Fitting a nanobody to a helix and strand surface of thioredoxin

A protein surface that mixes nonpolar and charged groups asks a binder to cover the first without stripping water from the second and leaving them unpaired. The site considered here on the target, thioredoxin, poses this problem across helices, a strand and adjoining loops, where leucine, valine and phenylalanine lie among acids, bases and glutamines. All structures and outcomes below are computed predictions, and real binding may differ.

The target sequence is: MATIDVTEENFEQTVTSEGITLVDAWADWCGPCKRFAPVYEKASEEHTDATFAKLDTEANQGLASALEIQSIPTLMIFRDGILVFREAGALPPAALEDLLKQVKDLDMAEVRRQVEEQNAQQA

The starting nanobody is: QLQLVESGGGLVQAGGSLRLSCTASGSIGSAGWFRQGPGKEREFVAYIISSTGSTYYADSVKGRFTISRDNAKNTLYLQMNSLKSEDTAVYYCAALVVTSSFLRYVWGKGTRVTVSS

The predicted pose of the binder on its target:
Amino acid sequence: MATIDVTEENFEQTVTSEGITLVDAWADWCGPCKRFAPVYEKASEEHTDATFAKLDTEANQGLASALEIQSIPTLMIFRDGILVFREAGALPPAALEDLLKQVKDLDMAEVRRQVEEQNAQQA
Amino acid sequence: QLQLVESGGGLVQAGGSLRLSCTASGSIGSAGWFRQGPGKEREFVAYIISSTGSTYYADSVKGRFTISRDNAKNTLYLQMNSLKSEDTAVYYCAALVVTSSFLRYVWGKGTRVTVSS
């Protein structure tokens, strides 16, 4: 299975969907990004219950700036529209697999409760 | 706040051995070692999965380095044998933890390893 590309036009729709969505922010000039790409692609073929998106930061500089991406690769993971993981740097295959298991095991009722509490305090 | 403190770095001659330790202030999940050499990007060294105990290594260190952990002491180890000058780097431990219902890696401050020829 293949990864999908995200741009300013489809980013919000893609990452706010139900389920798990990953975003790999990358660029052609980035050596570590190129080494991570096959790891990410293989995971996308093995985890068909999740959406694996790629964000070309050179082609989408406005979006990359809005997301405050300061180094690449950067991996973001959303679950049910909530950002639950964000780190710069490439992950080896075993770490990516472990991370996905941990995302699937998150207590989303508690995550949602904490997000709602934080929003109420800021309103 | 979970904190990770590396130790065991130092100066060693090529062909020698060192054991790095990473002591956590509390329970840690899956964890690993990363390193950054002079003028280089940070790179993966070794990783251990908490639920299975499975270990993984970068090709450049396979057969020479061994990651292990002691859960009773909240400590992660990296046994480094047959050291080469290319292994000169600052070594960081990192552990995957849930923080306020979010996942993140917590990183140590690093310990320097210098391999002289």

Both chains are numbered sequentially, without an antibody scheme. Each variant is made from the template, the best design so far, and residues belong to the binder unless assigned to the target.

The I49E variant looks, in prediction, like a better binder than the starting design. A nanobody with no reliable placement acquires one, with E49 resting against target D98 on a helix. Two neighbouring acids should repel, so this contact does not explain the gain. I49E is carried forward.

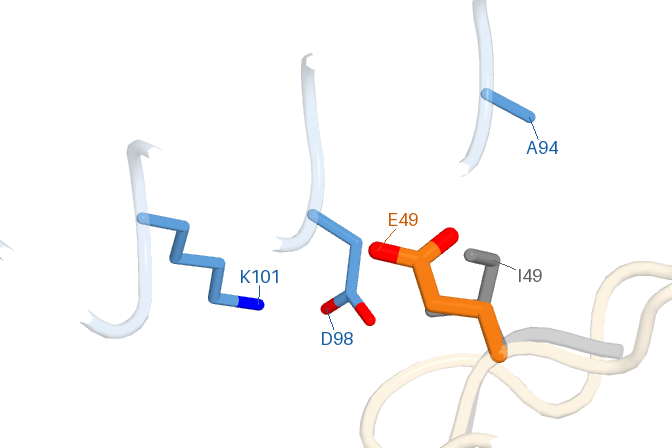
I49E, with the old side chain in gray, the new one in orange and target A94, D98 and K101 in blue. In every panel, a dashed line is a polar contact in that particular model; the text follows the consensus of the predictions, so the two can differ.

The S100D/S101I/F102R variant is predicted to associate about as readily as the template, which is retained. Position 100 leaves target E110 and only grazes target Q114, while I101 keeps the serine's packing on that glutamine but cannot supply its hydrogen bond. R102 merely brushes target L83 and V84, where the phenylalanine packs. These original contacts may be dispensable, or their loss may be offset.

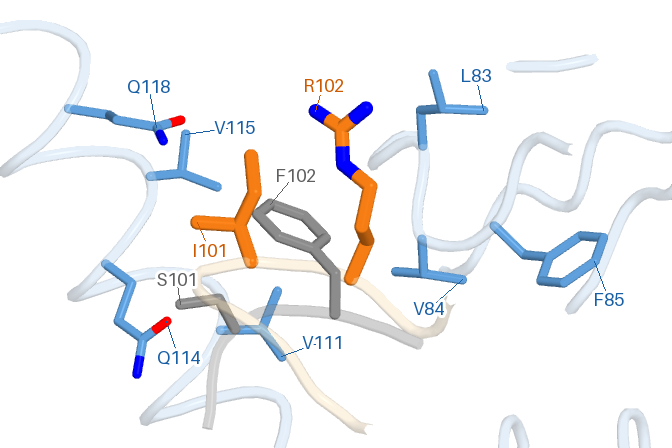
S101I and F102R near target L83, V84 and Q114.

Introduced alone into the template, S101I produces a predicted loss in binding. S101 hydrogen-bonds to target Q114, and with isoleucine there the binder has no dependable position. The same substitution is tolerated alongside S100D/F102R, so its cost seems to depend on the surrounding loop.

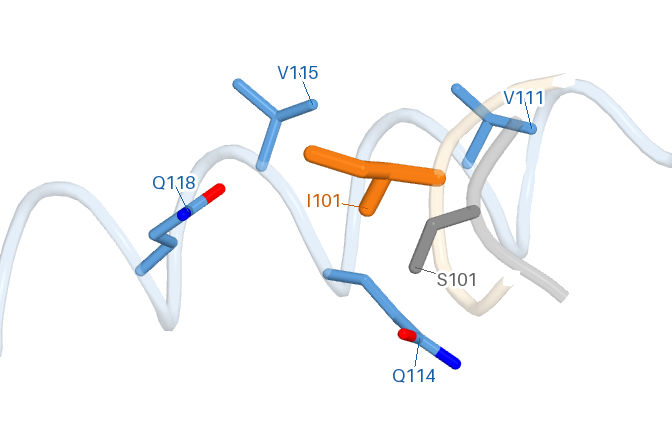
S101I beside target V111, Q114 and Q118.

If Y56L/S100N/S101H is introduced, binding is expected to weaken. The original residues meet target A94, E110 and Q114, respectively, whereas the variant cannot be placed with confidence. Separate parts of the interface change together, so no single substitution can be blamed.

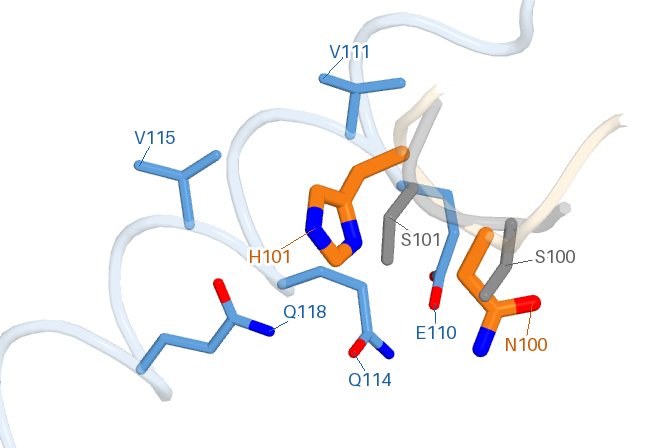
S100N and S101H near target E110, Q114 and Q118.

The E49D/L96R/Y105H variant is modelled as a far worse binder than the template, with no settled arrangement. In the template, L96 lies against target L99 and Q102, and Y105 covers target F85, E87 and L91. A charge and a smaller polar ring plausibly suit this largely nonpolar patch poorly, although shortening the acid beside target D98 may also matter.

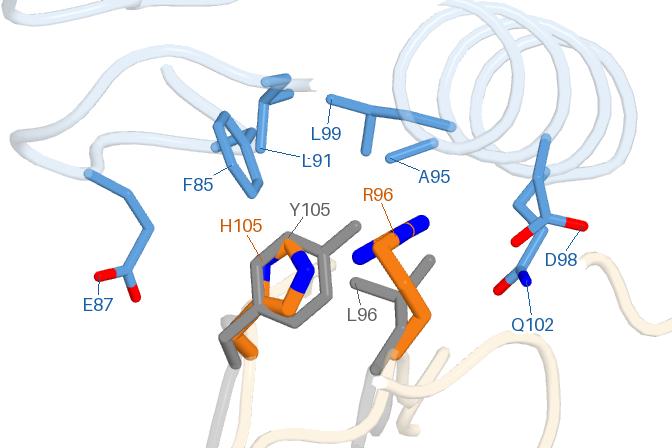
L96R and Y105H with target F85, E87, L91 and L99.

The S100R/S101N/F102G variant is predicted to associate far more readily and becomes the template. Position 100 shifts its packing from target E110 to Q114, and position 101 moves its hydrogen bond from target Q114 to Q118. G102 gives up the ring's packing for glancing contact with target V84, L106 and V111. Glycine may let the loop adopt a better fitting shape, but its contribution is not isolated.

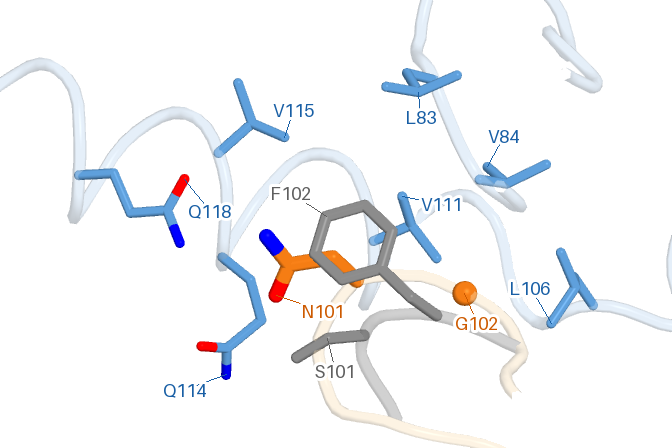
S101N and F102G among target V84, L106, V111 and Q118.

Introduced into this template, Y56Q produces a loss in computed binding. Glutamine still lies against target A94, as tyrosine does, and even adds a hydrogen bond to its backbone. An aromatic face over this alanine may be worth more than an extra polar bond.

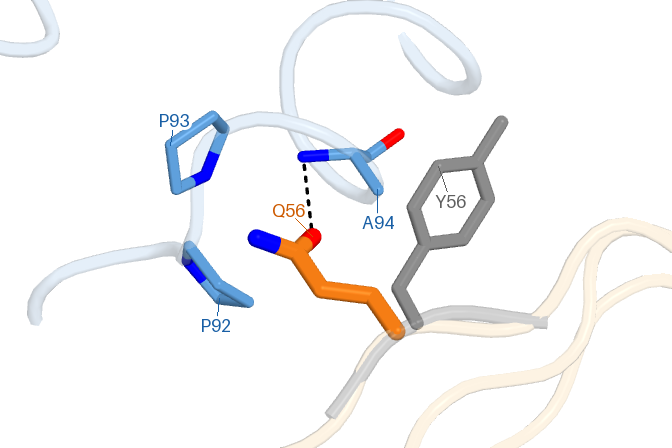
Y56Q beside target P92, P93 and A94.

If S30Y/Y47V/V98T is introduced, binding is expected to weaken sharply, and no reliable complex emerges. S30 and Y47 both hydrogen-bond to target D98 in the template, with Y47 also packing against target A95, while V98 only skims target Q102 and L106. Removing one hydroxyl and displacing the other could leave the aspartate without its partners.

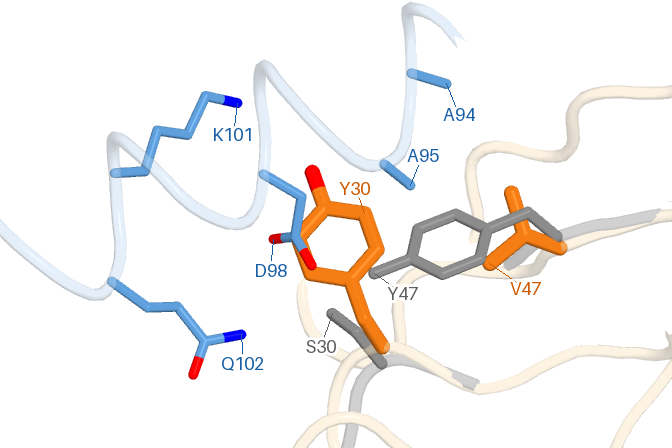
S30Y and Y47V, overlaid on the template's pose, near target A95 and D98.

The Y56F/L103M/Y105I variant looks like a better binder in prediction, and all three substitutions are kept. F56 remains on target A94, suggesting that the tyrosine hydroxyl is unnecessary. M103 preserves the backbone pairing with target V84 and the packing against target Q102, V103 and L106, and its longer, flexible chain also reaches target L99. I105 leaves target L91 but stays on target F85 and E87, adding a hydrogen bond from its backbone to the latter. Elsewhere, F34 meets target P92 and Y47 meets target A94, while L96 leaves target Q102. The gain belongs to the set as a whole.

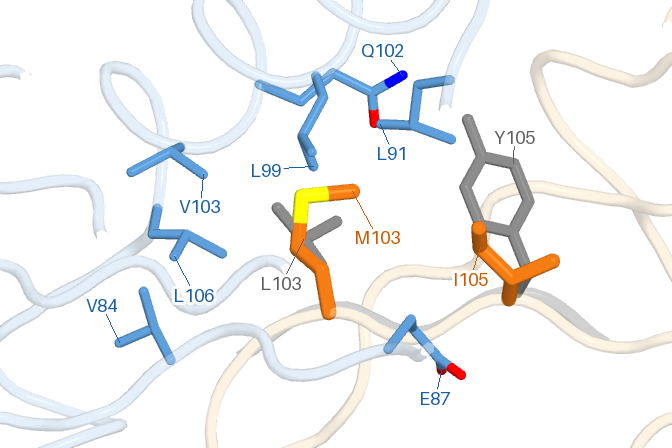
L103M and Y105I with target V84, E87, L99 and V103.

The E49K/L96F/M103F variant is predicted to associate far less readily than the template and has no convincing placement. E49 by now forms a salt bridge with target K101, which a lysine would instead repel. Rigid rings at 96 and 103 may also crowd the space around target L99, which leucine and methionine share.

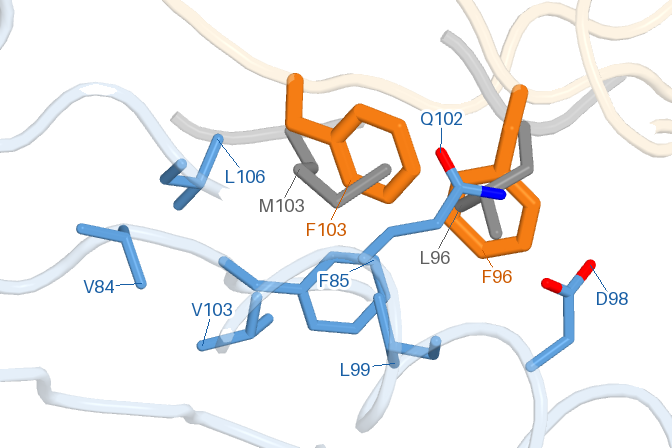
L96F and M103F, overlaid on the template's pose, with target V84, F85 and L99.

Introduced into the template, Y47N/R100G/N101D produces a large predicted loss and leaves the binding geometry uncertain. Asparagine is probably too short to replace Y47, which spans target A94, A95 and D98 and hydrogen-bonds to the last. The other substitutions remove the arginine bonded to target Q114 and add a charge at a lightly engaged position, so the cause may be shared.

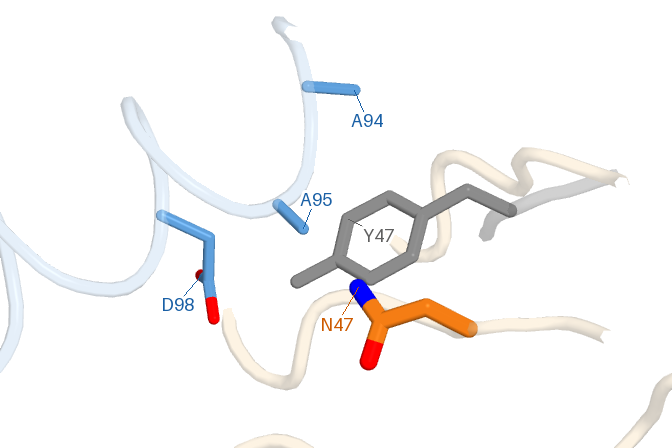
Y47N facing target A94, A95 and D98.

If S51Y is introduced, binding is expected to weaken. Serine just reaches target K101, and the much larger tyrosine finds no lasting contact with the target. The contacts alone do not account for the loss.

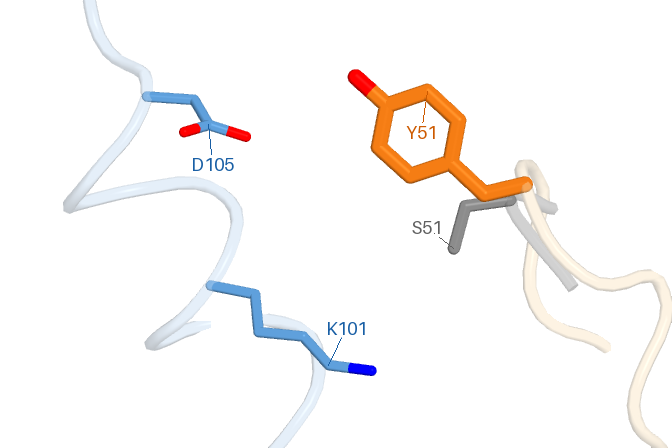
S51Y with target K101 and D105.

The R100S variant is modelled as neither better nor worse than the template, which keeps its arginine. Serine loses the hydrogen bond to target Q114 but still rests against it. That bond thus seems to add little, and the earlier gain from S100R/S101N/F102G may owe more to the other two substitutions.

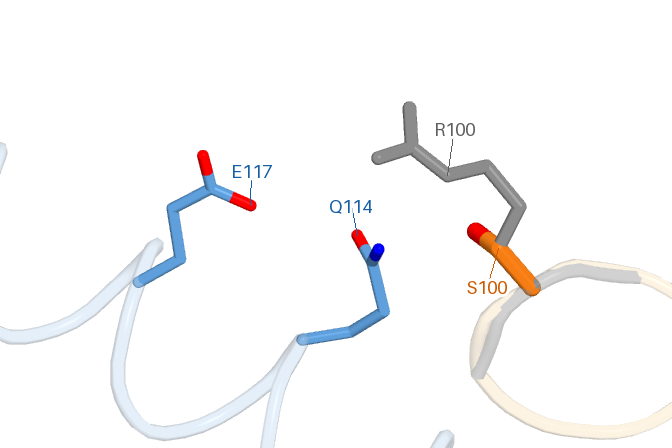
R100S beside target Q114 and E117.

The E49N/N101R/M103A variant is predicted to associate far less readily, without a well-defined complex. Asparagine cannot form the salt bridge to target K101, and alanine is too small to reach across target L99, Q102, V103 and L106 as methionine does. Either loss could be costly, as could a bulky arginine replacing the lightly touching N101.

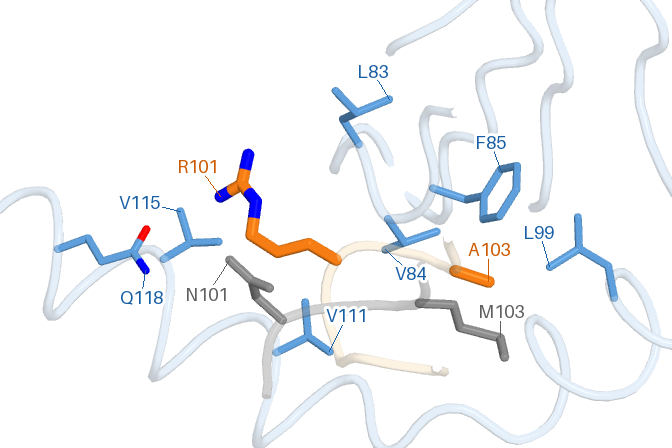
N101R and M103A, overlaid on the template's pose, with target V84, L99, V111 and Q118.

Introduced into the template, E49N/R100L/N101R produces a large loss in computed binding, again with no trustworthy placement. Leucine cannot make the arginine's hydrogen bond to target Q114, but R100S suggests that bond is expendable. With M103 intact, suspicion falls on the recurring E49N and N101R, though neither is tested alone.

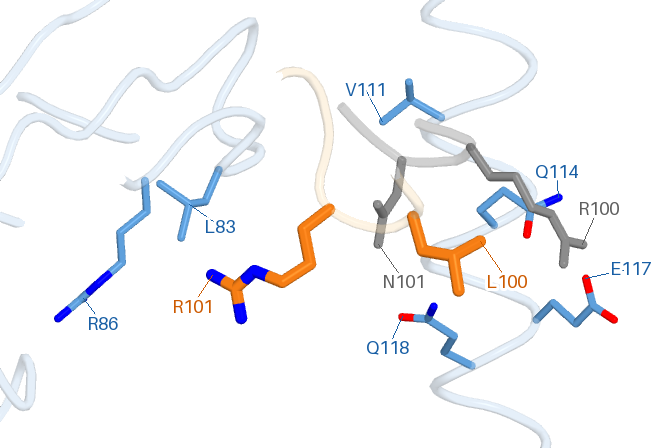
R100L and N101R, overlaid on the template's pose, near target Q114, E117 and Q118.

If R104D is introduced, binding is expected to stay about the same, and the template stands. Arginine makes only slight contact with target F85 and E87, and aspartate brings a like charge near that glutamate. W107 gains a hydrogen bond to target E87 as the I105 backbone loses one, and M103 exchanges target V103 for target F85. These shifts may roughly cancel.

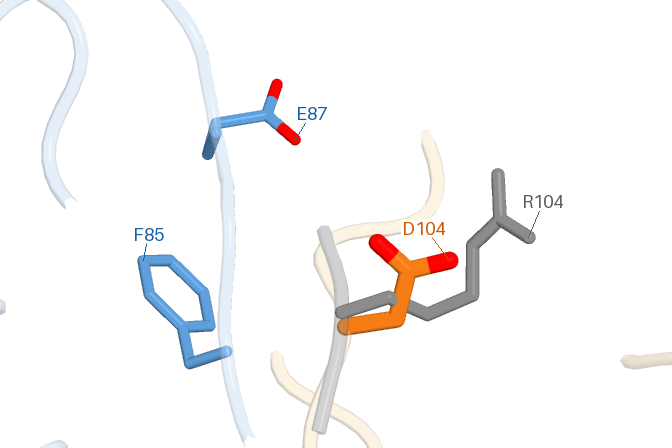
R104D beside target F85 and E87.

The V98T/N101P/I105L variant looks, in prediction, like a far worse binder than the template. T98 loses the valine's faint contact with target Q102 and L106. L105 still touches target E87 but lacks the backbone hydrogen bond to it and the packing on target F85. New contacts do not compensate: P101 lies on target V115 and Q118, L96 reaches target F85, and R100 forms a salt bridge with target E117 and a backbone hydrogen bond to target Q118. Proline may restrict the loop, or leucine may fit the strand less well than isoleucine.

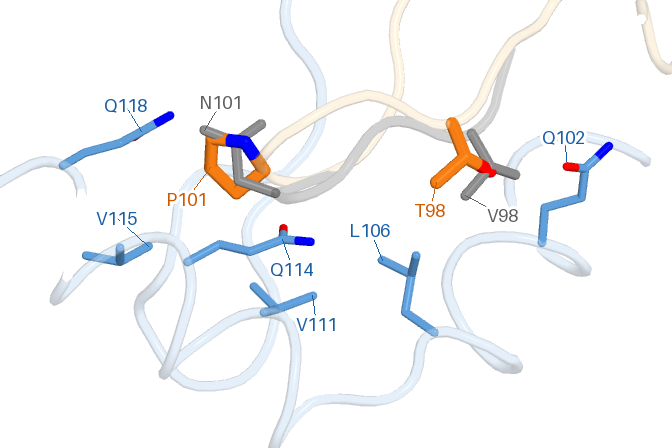
V98T and N101P with target Q102, L106, V115 and Q118.

The best design overall carries I49E/Y56F/S100R/S101N/F102G/L103M/Y105I. It is predicted to bind far better than the starting nanobody, with a confidently modelled interface.

Its sequence is: QLQLVESGGGLVQAGGSLRLSCTASGSIGSAGWFRQGPGKEREFVAYIESSTGSTFYADSVKGRFTISRDNAKNTLYLQMNSLKSEDTAVYYCAALVVTRNGMRIVWGKGTRVTVSS

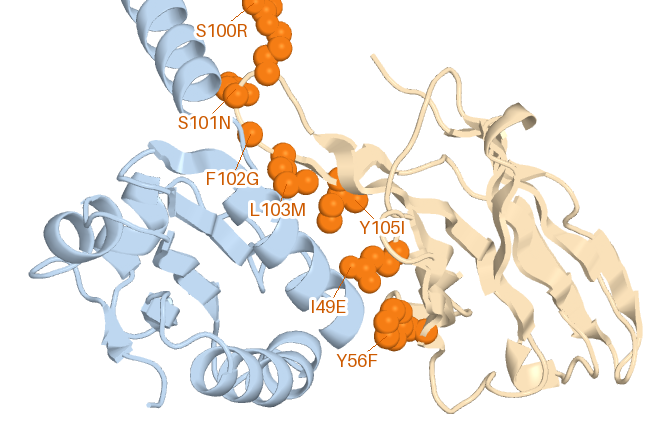
The final complex, with the target in pale blue, the binder in pale orange and side chains that differ from the start as orange spheres.

The predictions favor a binder that covers the nonpolar surface between the target's strand and helix with aliphatic side chains: L96 on target L99, M103 across target L99, Q102, V103 and L106, and I105 on target F85. Backbone hydrogen bonds from positions 103 and 105 secure this loop to target V84 and E87. Along the helix, they favor hydroxyls at S30 and Y47 for target D98, glutamate at 49 within reach of target K101, and an aromatic ring at 56 over target A94. F34 and F44 on target P92, and E41 against target P32 and paired with target R35, complete the interface, although no variant tests them.

Positions 100 and 104 tolerate some change, and the loop fares best with N101 and G102 together. The predictions disfavor glutamine at 56 and tyrosine at 51. On the weaker evidence of combined substitutions, they also argue against losing Y47 or E49, placing arginine or proline at 101, and exchanging the aliphatic chains at 96 and 103 for charged, aromatic or very small ones.